The target is primosomal replication protein N from Burkholderiales.

Target sequence: MPAEASVNELTLSARWVERAALRYTPAGLPALDLTLEHCGEAVEAGKPRKVEMRIRAVAIGPLAQQLLGLPSESPALWSGFLAAARNGKGVVFHITGVSPAASPTST

Starting binder sequence: GNSSYPSYQVPTLNVKRIVVLDKNKKEEVKKEKGTVSAKRLYELAKKYGDKYKKDGKAVLRVYTTDGKTYNVYLLHNDDTPDELPGVIIEEQQ

In silico complex, binder last:
């Protein structure tokens, strides 16, 4: 946990619904563009509401390669940070971690 | 739980020759034989493809020593949905 930096962290329950072809950054790192879909409920002004939305996301480095193996539309908990698109229009969710739906490992 | 990250090596191709595609005339990139990294392919694609950055067409064709052919597509940050520059490297069927 960064101690003195400003906070820019997003944790989002979502499934990927679109995935681009694997690409390589200028440094040669793998990069994978995704669209994540969140469906859930939130409390706003004391009232529950349903929330459905999609957000553009990118994973860079070894995580991009790992995500190629993730089955389509598998629910997961995605973590990362938000950054502006370079053209100034919109935001991109930069994924730094993913936790698939947890299963107990004890038998 | 330890939080160590493994080292990641940039993918490479074993190149026989590279041809530039995004011009009225095709030209061969000399000096690019043997092990060529994805990073180097981006550098070459950017060098030769800047004026064609918005077409979505392959900029390079890479012939490998094992007889395969790859197309290299340059992605610009000003024309992509997510603003991430780079290349796509796809085997031609």
């Amino acid at each position: 946990m960064p101690a003195e930096a400003s906070v820019n962290e997003l944790t989002l329950s979502a499934r990927w619904v679109e995935r681009a072809a694997l690409r390589y950054t200028p440094a040669g790192l793998p990069a994978l563009d995704l669209t994540l879909e969140h469906c859930g409920e939130a409390v706003e002004a004391g009232k529950p509401r349903k929330v459905e939305m999609r957000i553009r996301a990118v994973a860079i480095g070894p995580l991009a390669q790992q995500l190629l193996g993730l089955p389509s539309e598998s629910p997961a908990l995605w973590s990362g940070f938000l950054a502006a698109a370079r053209n100034g229009k919109g935001v991109v969710f930069h994924i730094t971690g993913v936790s698939p739906a947890a299963s107990p490992t004890s038998t | 739980g330890n939080s160590s990250y493994p080292s990641y090596q940039v993918p490479t191709l074993n190149v026989k020759r590279i041809v530039v595609l995004d011009k009225n005339k095709k030209e061969e990139v000399k000096k690019e034989k043997g092990t060529v990294s994805a990073k180097r392919l981006y550098e070459l694609a950017k060098k030769y493809g800047d004026k064609y950055k918005k077409d979505g067409k392959a900029v390079l064709r890479v012939y490998t020593t094992d007889g395969k052919t790859y197309n290299v597509y340059l992605l610009h940050n000003d024309d992509t949905p997510d603003e991430l520059p780079g290349v796509i490297i796809e085997e031609q069927q």

All structures and binding outcomes here are computed from models of the complex, not measured.

## Design 1

What do the swaps Y42M and P81E do to the starting binder's predicted affinity?

Result: They lower it sharply. Binder Y42, in the first helix, rests on target P26, while loop residue P81 grazes target R56. After the swaps, the model cannot place the binder reliably. Losing an aromatic ring against proline or loosening the loop could each be responsible. The starting binder remains the running best.

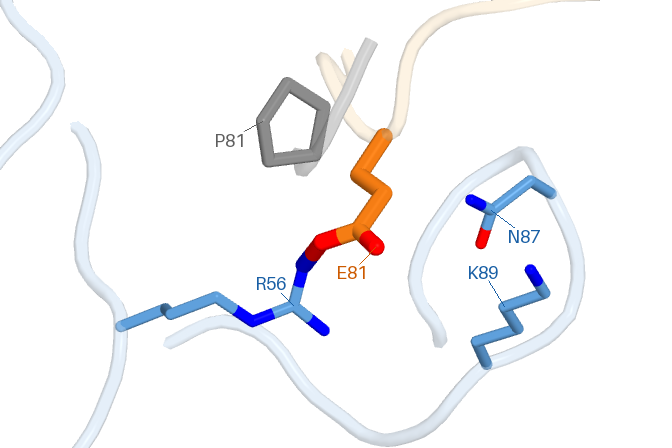
P81E near target R56, N87 and K89, with the old side chain gray, the new one orange and target residues blue. Here and below, any dashes link polar atoms that lie close in one sampled model; only those that persist from model to model count as bonds in the text.

## Design 2

Would replacing the running best with the L84F, I89A variant improve predicted binding?

Result: No, it is a large setback. Binder L84, in a loop, only brushes target R23, while I89, in the fifth strand, lies against target Y24. The variant has no dependable docked position. Alanine may be too short to cover the tyrosine ring, though the bulkier F84 could also interfere.

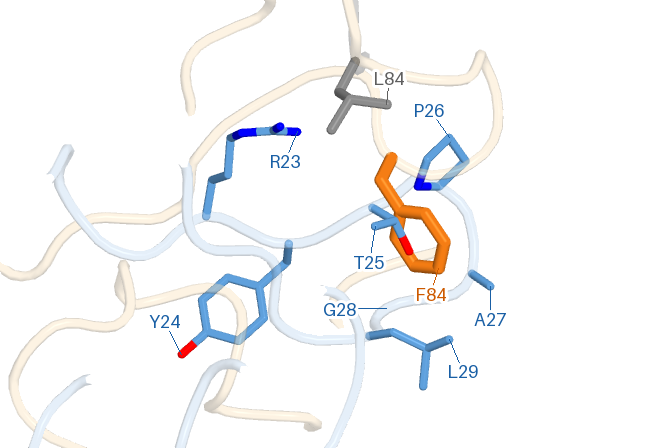
L84F, overlaid on the earlier pose, beside target residues R23 through L29.

## Design 3

Is V10Y with G86E predicted to be affinity-enhancing, affinity-reducing or affinity-neutral?

Result: Strongly affinity-reducing. Binder loop residue V10 sits on target G28, and G86, in the fifth strand, skims target Y24, T25 and P26. Both swaps add bulk close to the target, so crowding may explain why no trustworthy complex emerges.

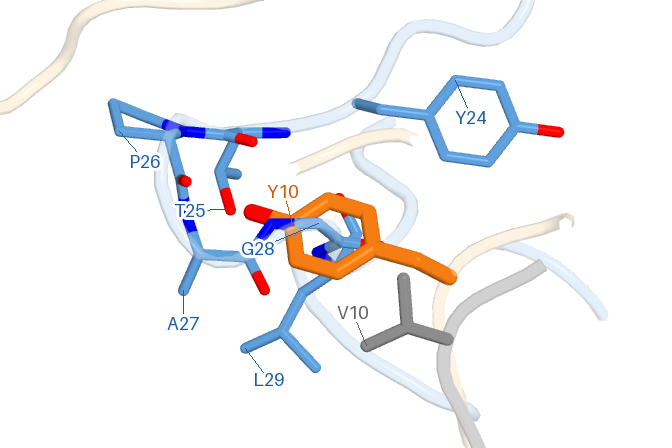
V10Y, overlaid on the earlier pose, beside target residues Y24 through L29.

## Design 4

With K39P and V87A, would you expect a stronger or weaker binder?

Result: Much weaker, by prediction. Binder K39 leans on target A27 from the first helix, and strand residue V87 makes a backbone hydrogen bond with target Y24. The variant's placement is uncertain. Proline tends to disrupt helices and alanine favors strands less than valine does, so either swap might disturb the binder's shape.

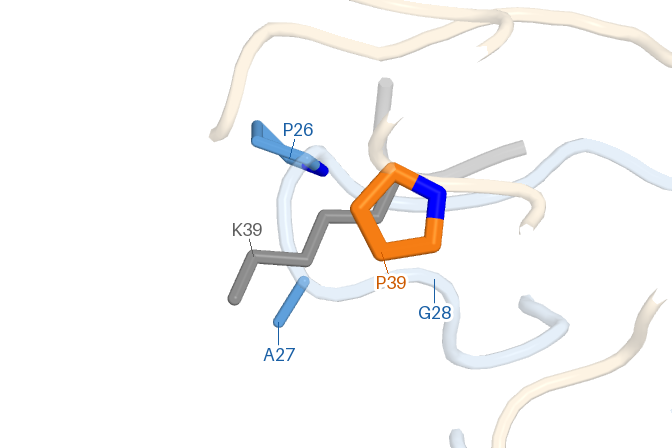
K39P near target P26, A27 and G28.

## Design 5

What do D82E and V87A do to predicted affinity?

Result: They lower it. Binder loop residue D82 forms a salt bridge with target R23. Glutamate keeps the charge but reaches farther, which may spoil the geometry. V87A could again unsettle the strand that pairs with target Y24. With no reliable pose, neither explanation can be checked.

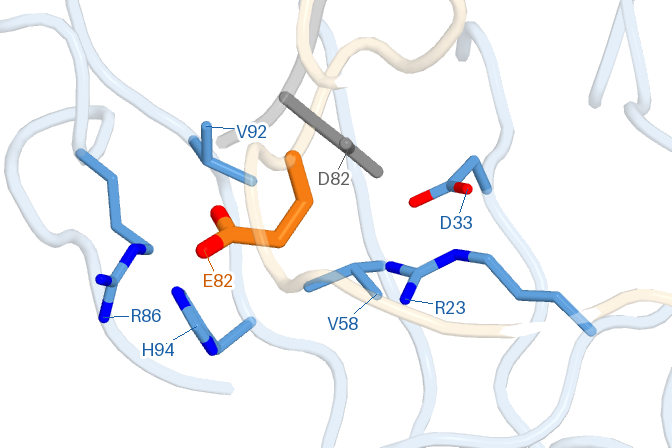
D82E among target R23, D33, V58 and R86.

## Design 6

Would the V10T, L75F variant be a predicted improvement on the running best?

Result: No, it is a setback. Binder T10, similar in shape to valine, still touches target G28. In the fourth strand, binder L75 lies against target R23, but F75 holds no consistent contact. That loss suggests leucine fits the arginine better than a rigid ring does, although threonine's added polarity may also cost something.

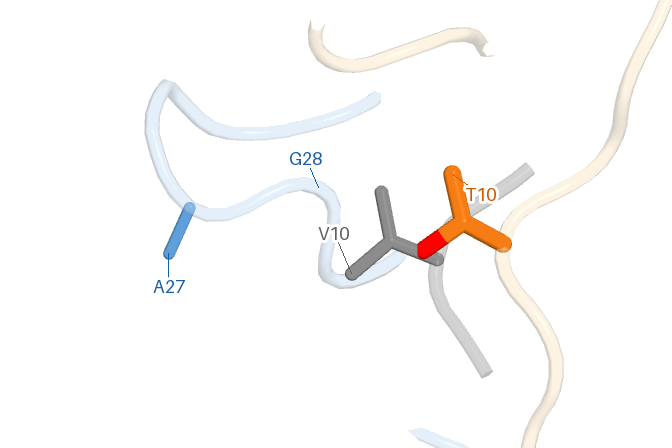
V10T beside target A27 and G28.

## Design 7

How would you categorise the predicted effect of K39R with V87L: enhancing, reducing or neutral?

Result: Affinity-reducing, by a wide margin. Both swaps look mild, yet the binder loses its well-defined position, leaving the contacts from K39 to target A27 and V87 to target Y24 in doubt. Leucine lacks valine's branch next to the backbone, a feature that suits strands, but the larger arginine cannot be excluded as the cause.

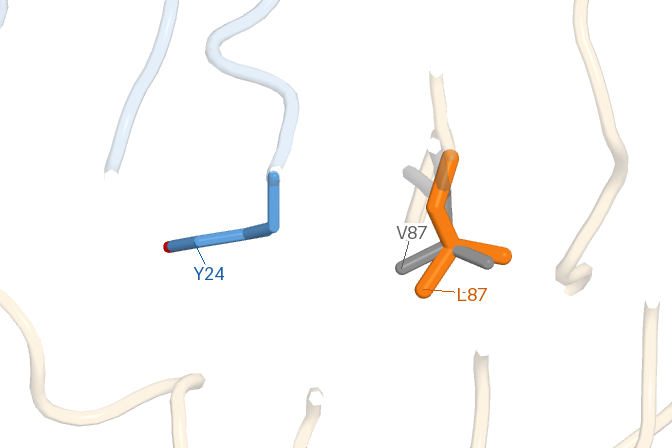
V87L beside target Y24.

## Design 8

Would D82Y and G86V make the modelled binder stronger or weaker?

Result: Far weaker. Tyrosine cannot supply the charge that binder D82 offers target R23, and valine adds a branched, oily group where binder G86 passes close to target Y24, T25 and P26. Either may contribute, and the model settles on no convincing complex.

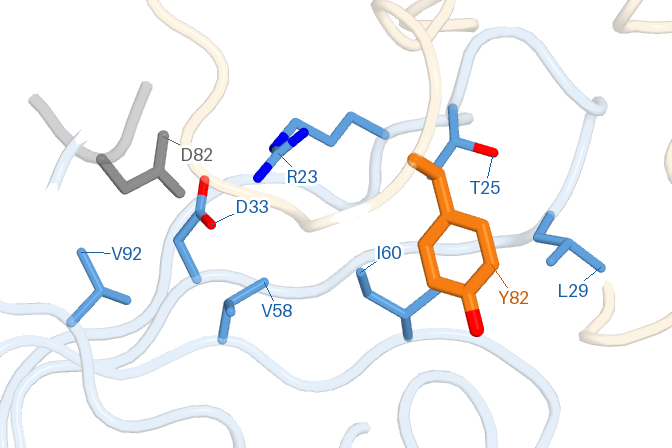
D82Y, overlaid on the earlier pose, near target R23, D33, V58 and V92.

## Design 9

What happens to predicted affinity with D82K and V87N?

Result: It falls steeply. Binder K82 puts a positive charge where aspartate paired with the positive target R23. Asparagine, a poor strand former, replaces the valine whose backbone bonds to target Y24. Repulsion and a weakened strand are both plausible, but the docking is too uncertain to tell.

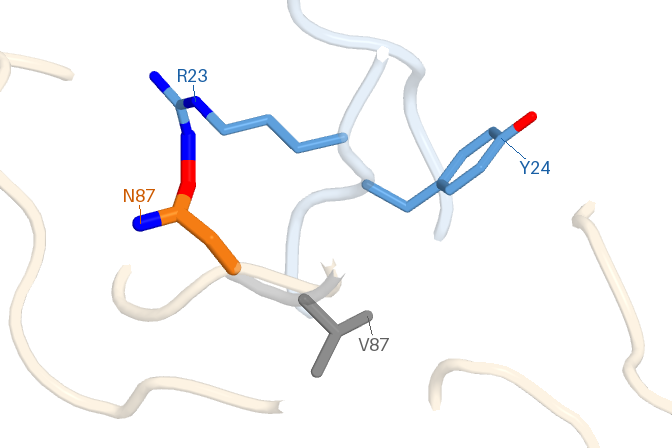
V87N beside target R23 and Y24.

## Design 10

Would trading the running best for the D82W, I89G variant improve predicted binding?

Result: No, it is a major setback, with no credible pose. Tryptophan removes the charge behind binder D82's salt bridge to target R23, and glycine removes the I89 side chain that covers target Y24. Undermining both neighboring anchors together probably leaves too little to hold the binder.

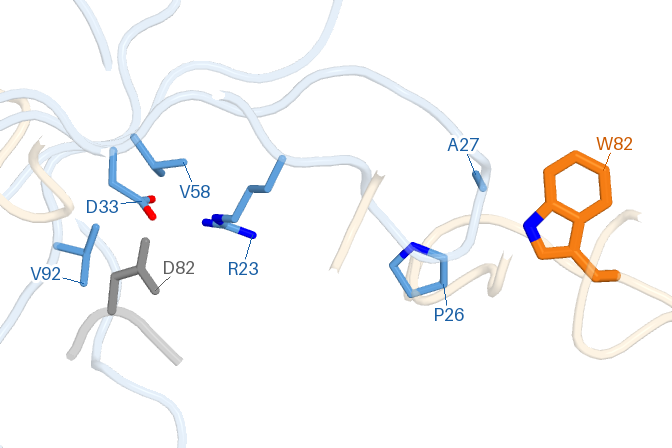
D82W, overlaid on the earlier pose, near target R23, D33, V58 and V92.

## Design 11

Do Y42F and G86S together count as enhancing, reducing or neutral for predicted affinity?

Result: Strongly affinity-enhancing. Binder F42 drops tyrosine's hydroxyl but keeps a ring on target P26. Where binder G86 only skimmed the surface, S86 now nestles against target R23 and hydrogen-bonds to it. Serine may be small enough to fit where glutamate and valine were not, while offering a polar partner. The new bond is a plausible source of the gain, but neither swap is tested alone. Both carry forward in the new running best.

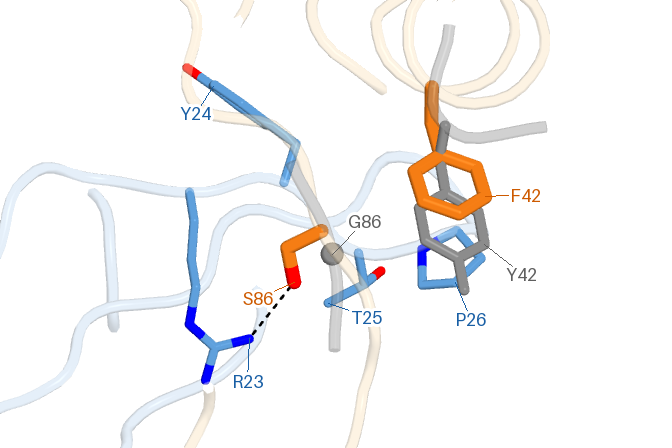
G86S and Y42F with target R23, Y24, T25 and P26.

## Design 12

If P11A and N77K are added, is the predicted binder stronger or weaker?

Result: Stronger. Binder loop residue P11 presses on target Y24, whereas A11 only grazes it, and binder Y8 also loses touch with target P30. Loop position 77 makes no lasting target contact as asparagine or lysine. The contacts do not explain this gain. Both swaps join the running best.

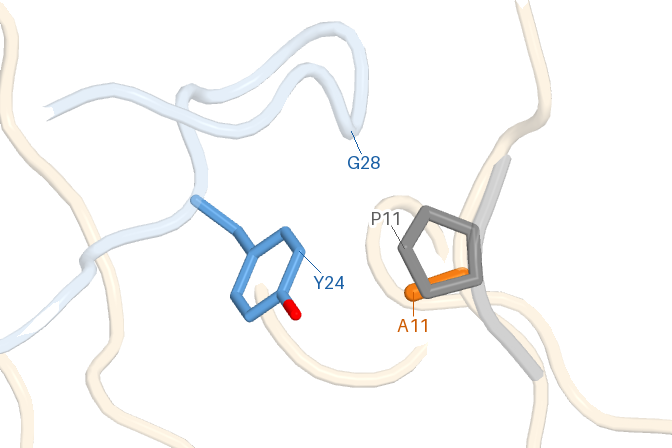
P11A near target Y24 and G28.

## Design 13

What do P6S and L84D do to predicted affinity?

Result: They lower it greatly. Binder loop position 6 stays clear of the target with either residue. In the running best, binder L84 rests on target T25, while D84 meets target P26 instead. Trading a hydrophobic side chain for a charge beside a nonpolar proline ring seems the likelier cause, since aspartate is costly to strip of water.

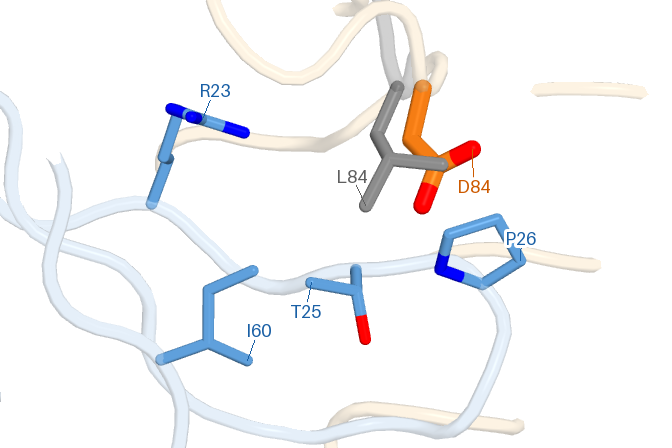
L84D near target R23, T25, P26 and I60.

## Design 14

Would moving from the running best to the G1S, Y8E variant improve predicted binding?

Result: No, it is a lateral change. Both positions lie in the binder's opening loop, and neither keeps a target contact before or after. Binder Y8 touched target L29, P30 and P62 at the start but no longer does, which may be why a charge is tolerated there. Neither swap is kept.

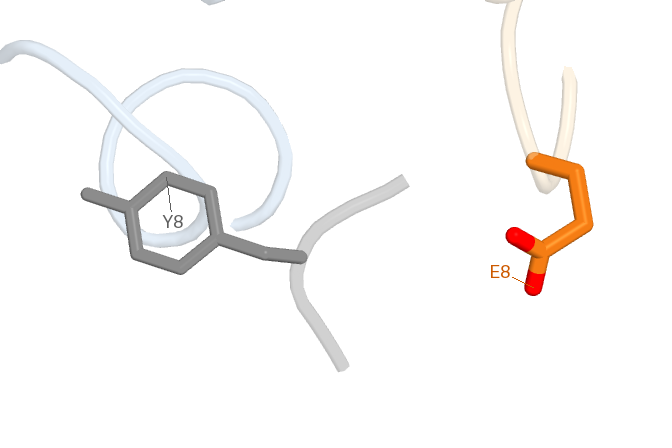
Y8E, with the old binder overlaid on the new pose and no target residue close enough to draw.

## Design 15

Which label fits the prediction for P6S with P81V: enhancing, reducing or neutral?

Result: Affinity-neutral. Binder S6 again stays off the target. Binder P81 now sits against target D33 and V92, and V81 keeps those contacts, reaches target V58 and adds a backbone hydrogen bond to D33. Unlike proline, valine has a backbone NH to donate. However, binder D82 comes close to the similarly negative target D33, and binder I88 leaves target A21, while binder L84 gains target P26. These effects may cancel. The running best is unchanged.

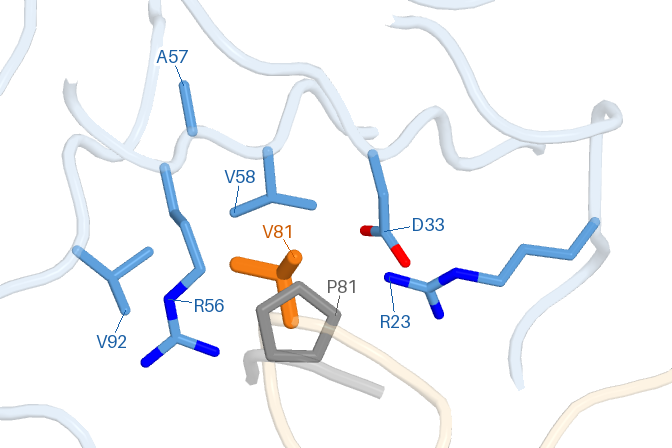
P81V among target R23, D33, R56, V58 and V92.

## Design 16

Would you expect P81V with E83G to give a stronger or weaker binder?

Result: Stronger, in the prediction. Binder V81 again hydrogen-bonds through its backbone to target D33. It keeps proline's packing on target D33 and V92 and adds R56 and A57. Nearby in the loop, binder E83 lay against target R86, which G83 hardly reaches, and binder D82 again approaches target D33's like charge. Since P81V gave no net gain alongside P6S, glycine's flexibility may help the loop settle, though neither swap is isolated. Both are kept.

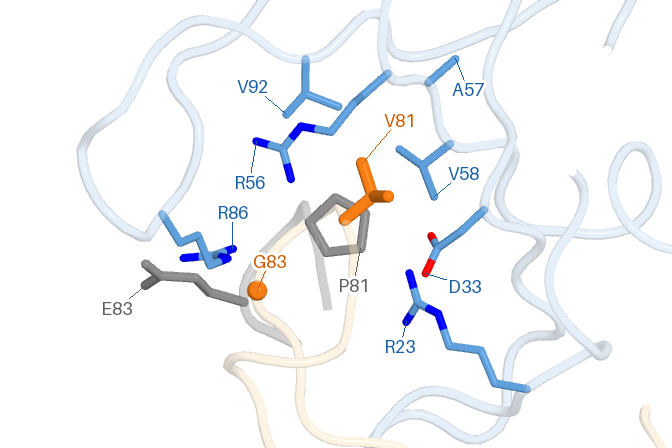
P81V and E83G near target D33, R56, A57, R86 and V92.

## What the target wants

Design 16 is the overall best, predicted to bind far better than the start and modelled with a confident interface. It carries P11A, Y42F, N77K, P81V, E83G and G86S.

Final binder sequence: GNSSYPSYQVATLNVKRIVVLDKNKKEEVKKEKGTVSAKRLFELAKKYGDKYKKDGKAVLRVYTTDGKTYNVYLLHKDDTVDGLPSVIIEEQQ

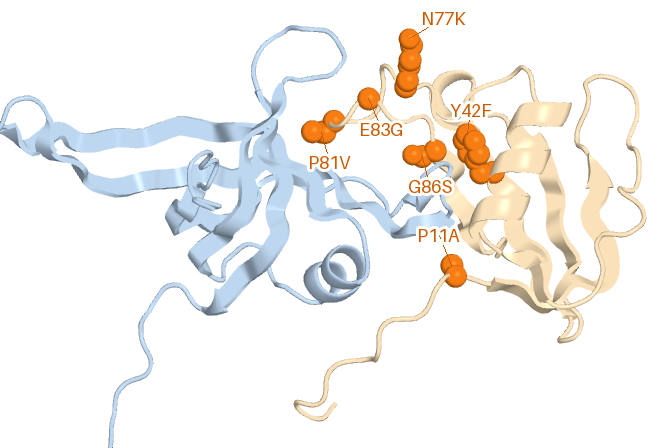
The whole final complex, with the target pale blue, the binder pale orange and side chains that differ from the start as orange spheres.

The predictions favor a binder built around target R23 through P26. Target R23 takes a negative partner at binder position 82, a small hydrogen-bonding serine at 86, and packing from binder L75, T80 and I88. Target Y24 pairs with the backbone of binder V87 and is covered by binder A38 and I89. Target P26 suits an aromatic ring at binder 42 and leucine at 84, with binder K39 resting on target A27. Valine at binder 81, together with glycine at 83, is favored for reaching target D33 and its neighbors.

The predictions discourage replacing binder D82 or V87, shrinking I89, putting a ring at 75, or placing a charge or ring at 84. They also disfavor glutamate or valine at binder 86 and proline at 39. Every swap came with a partner, so these preferences are inferences from pairs rather than rules for single residues.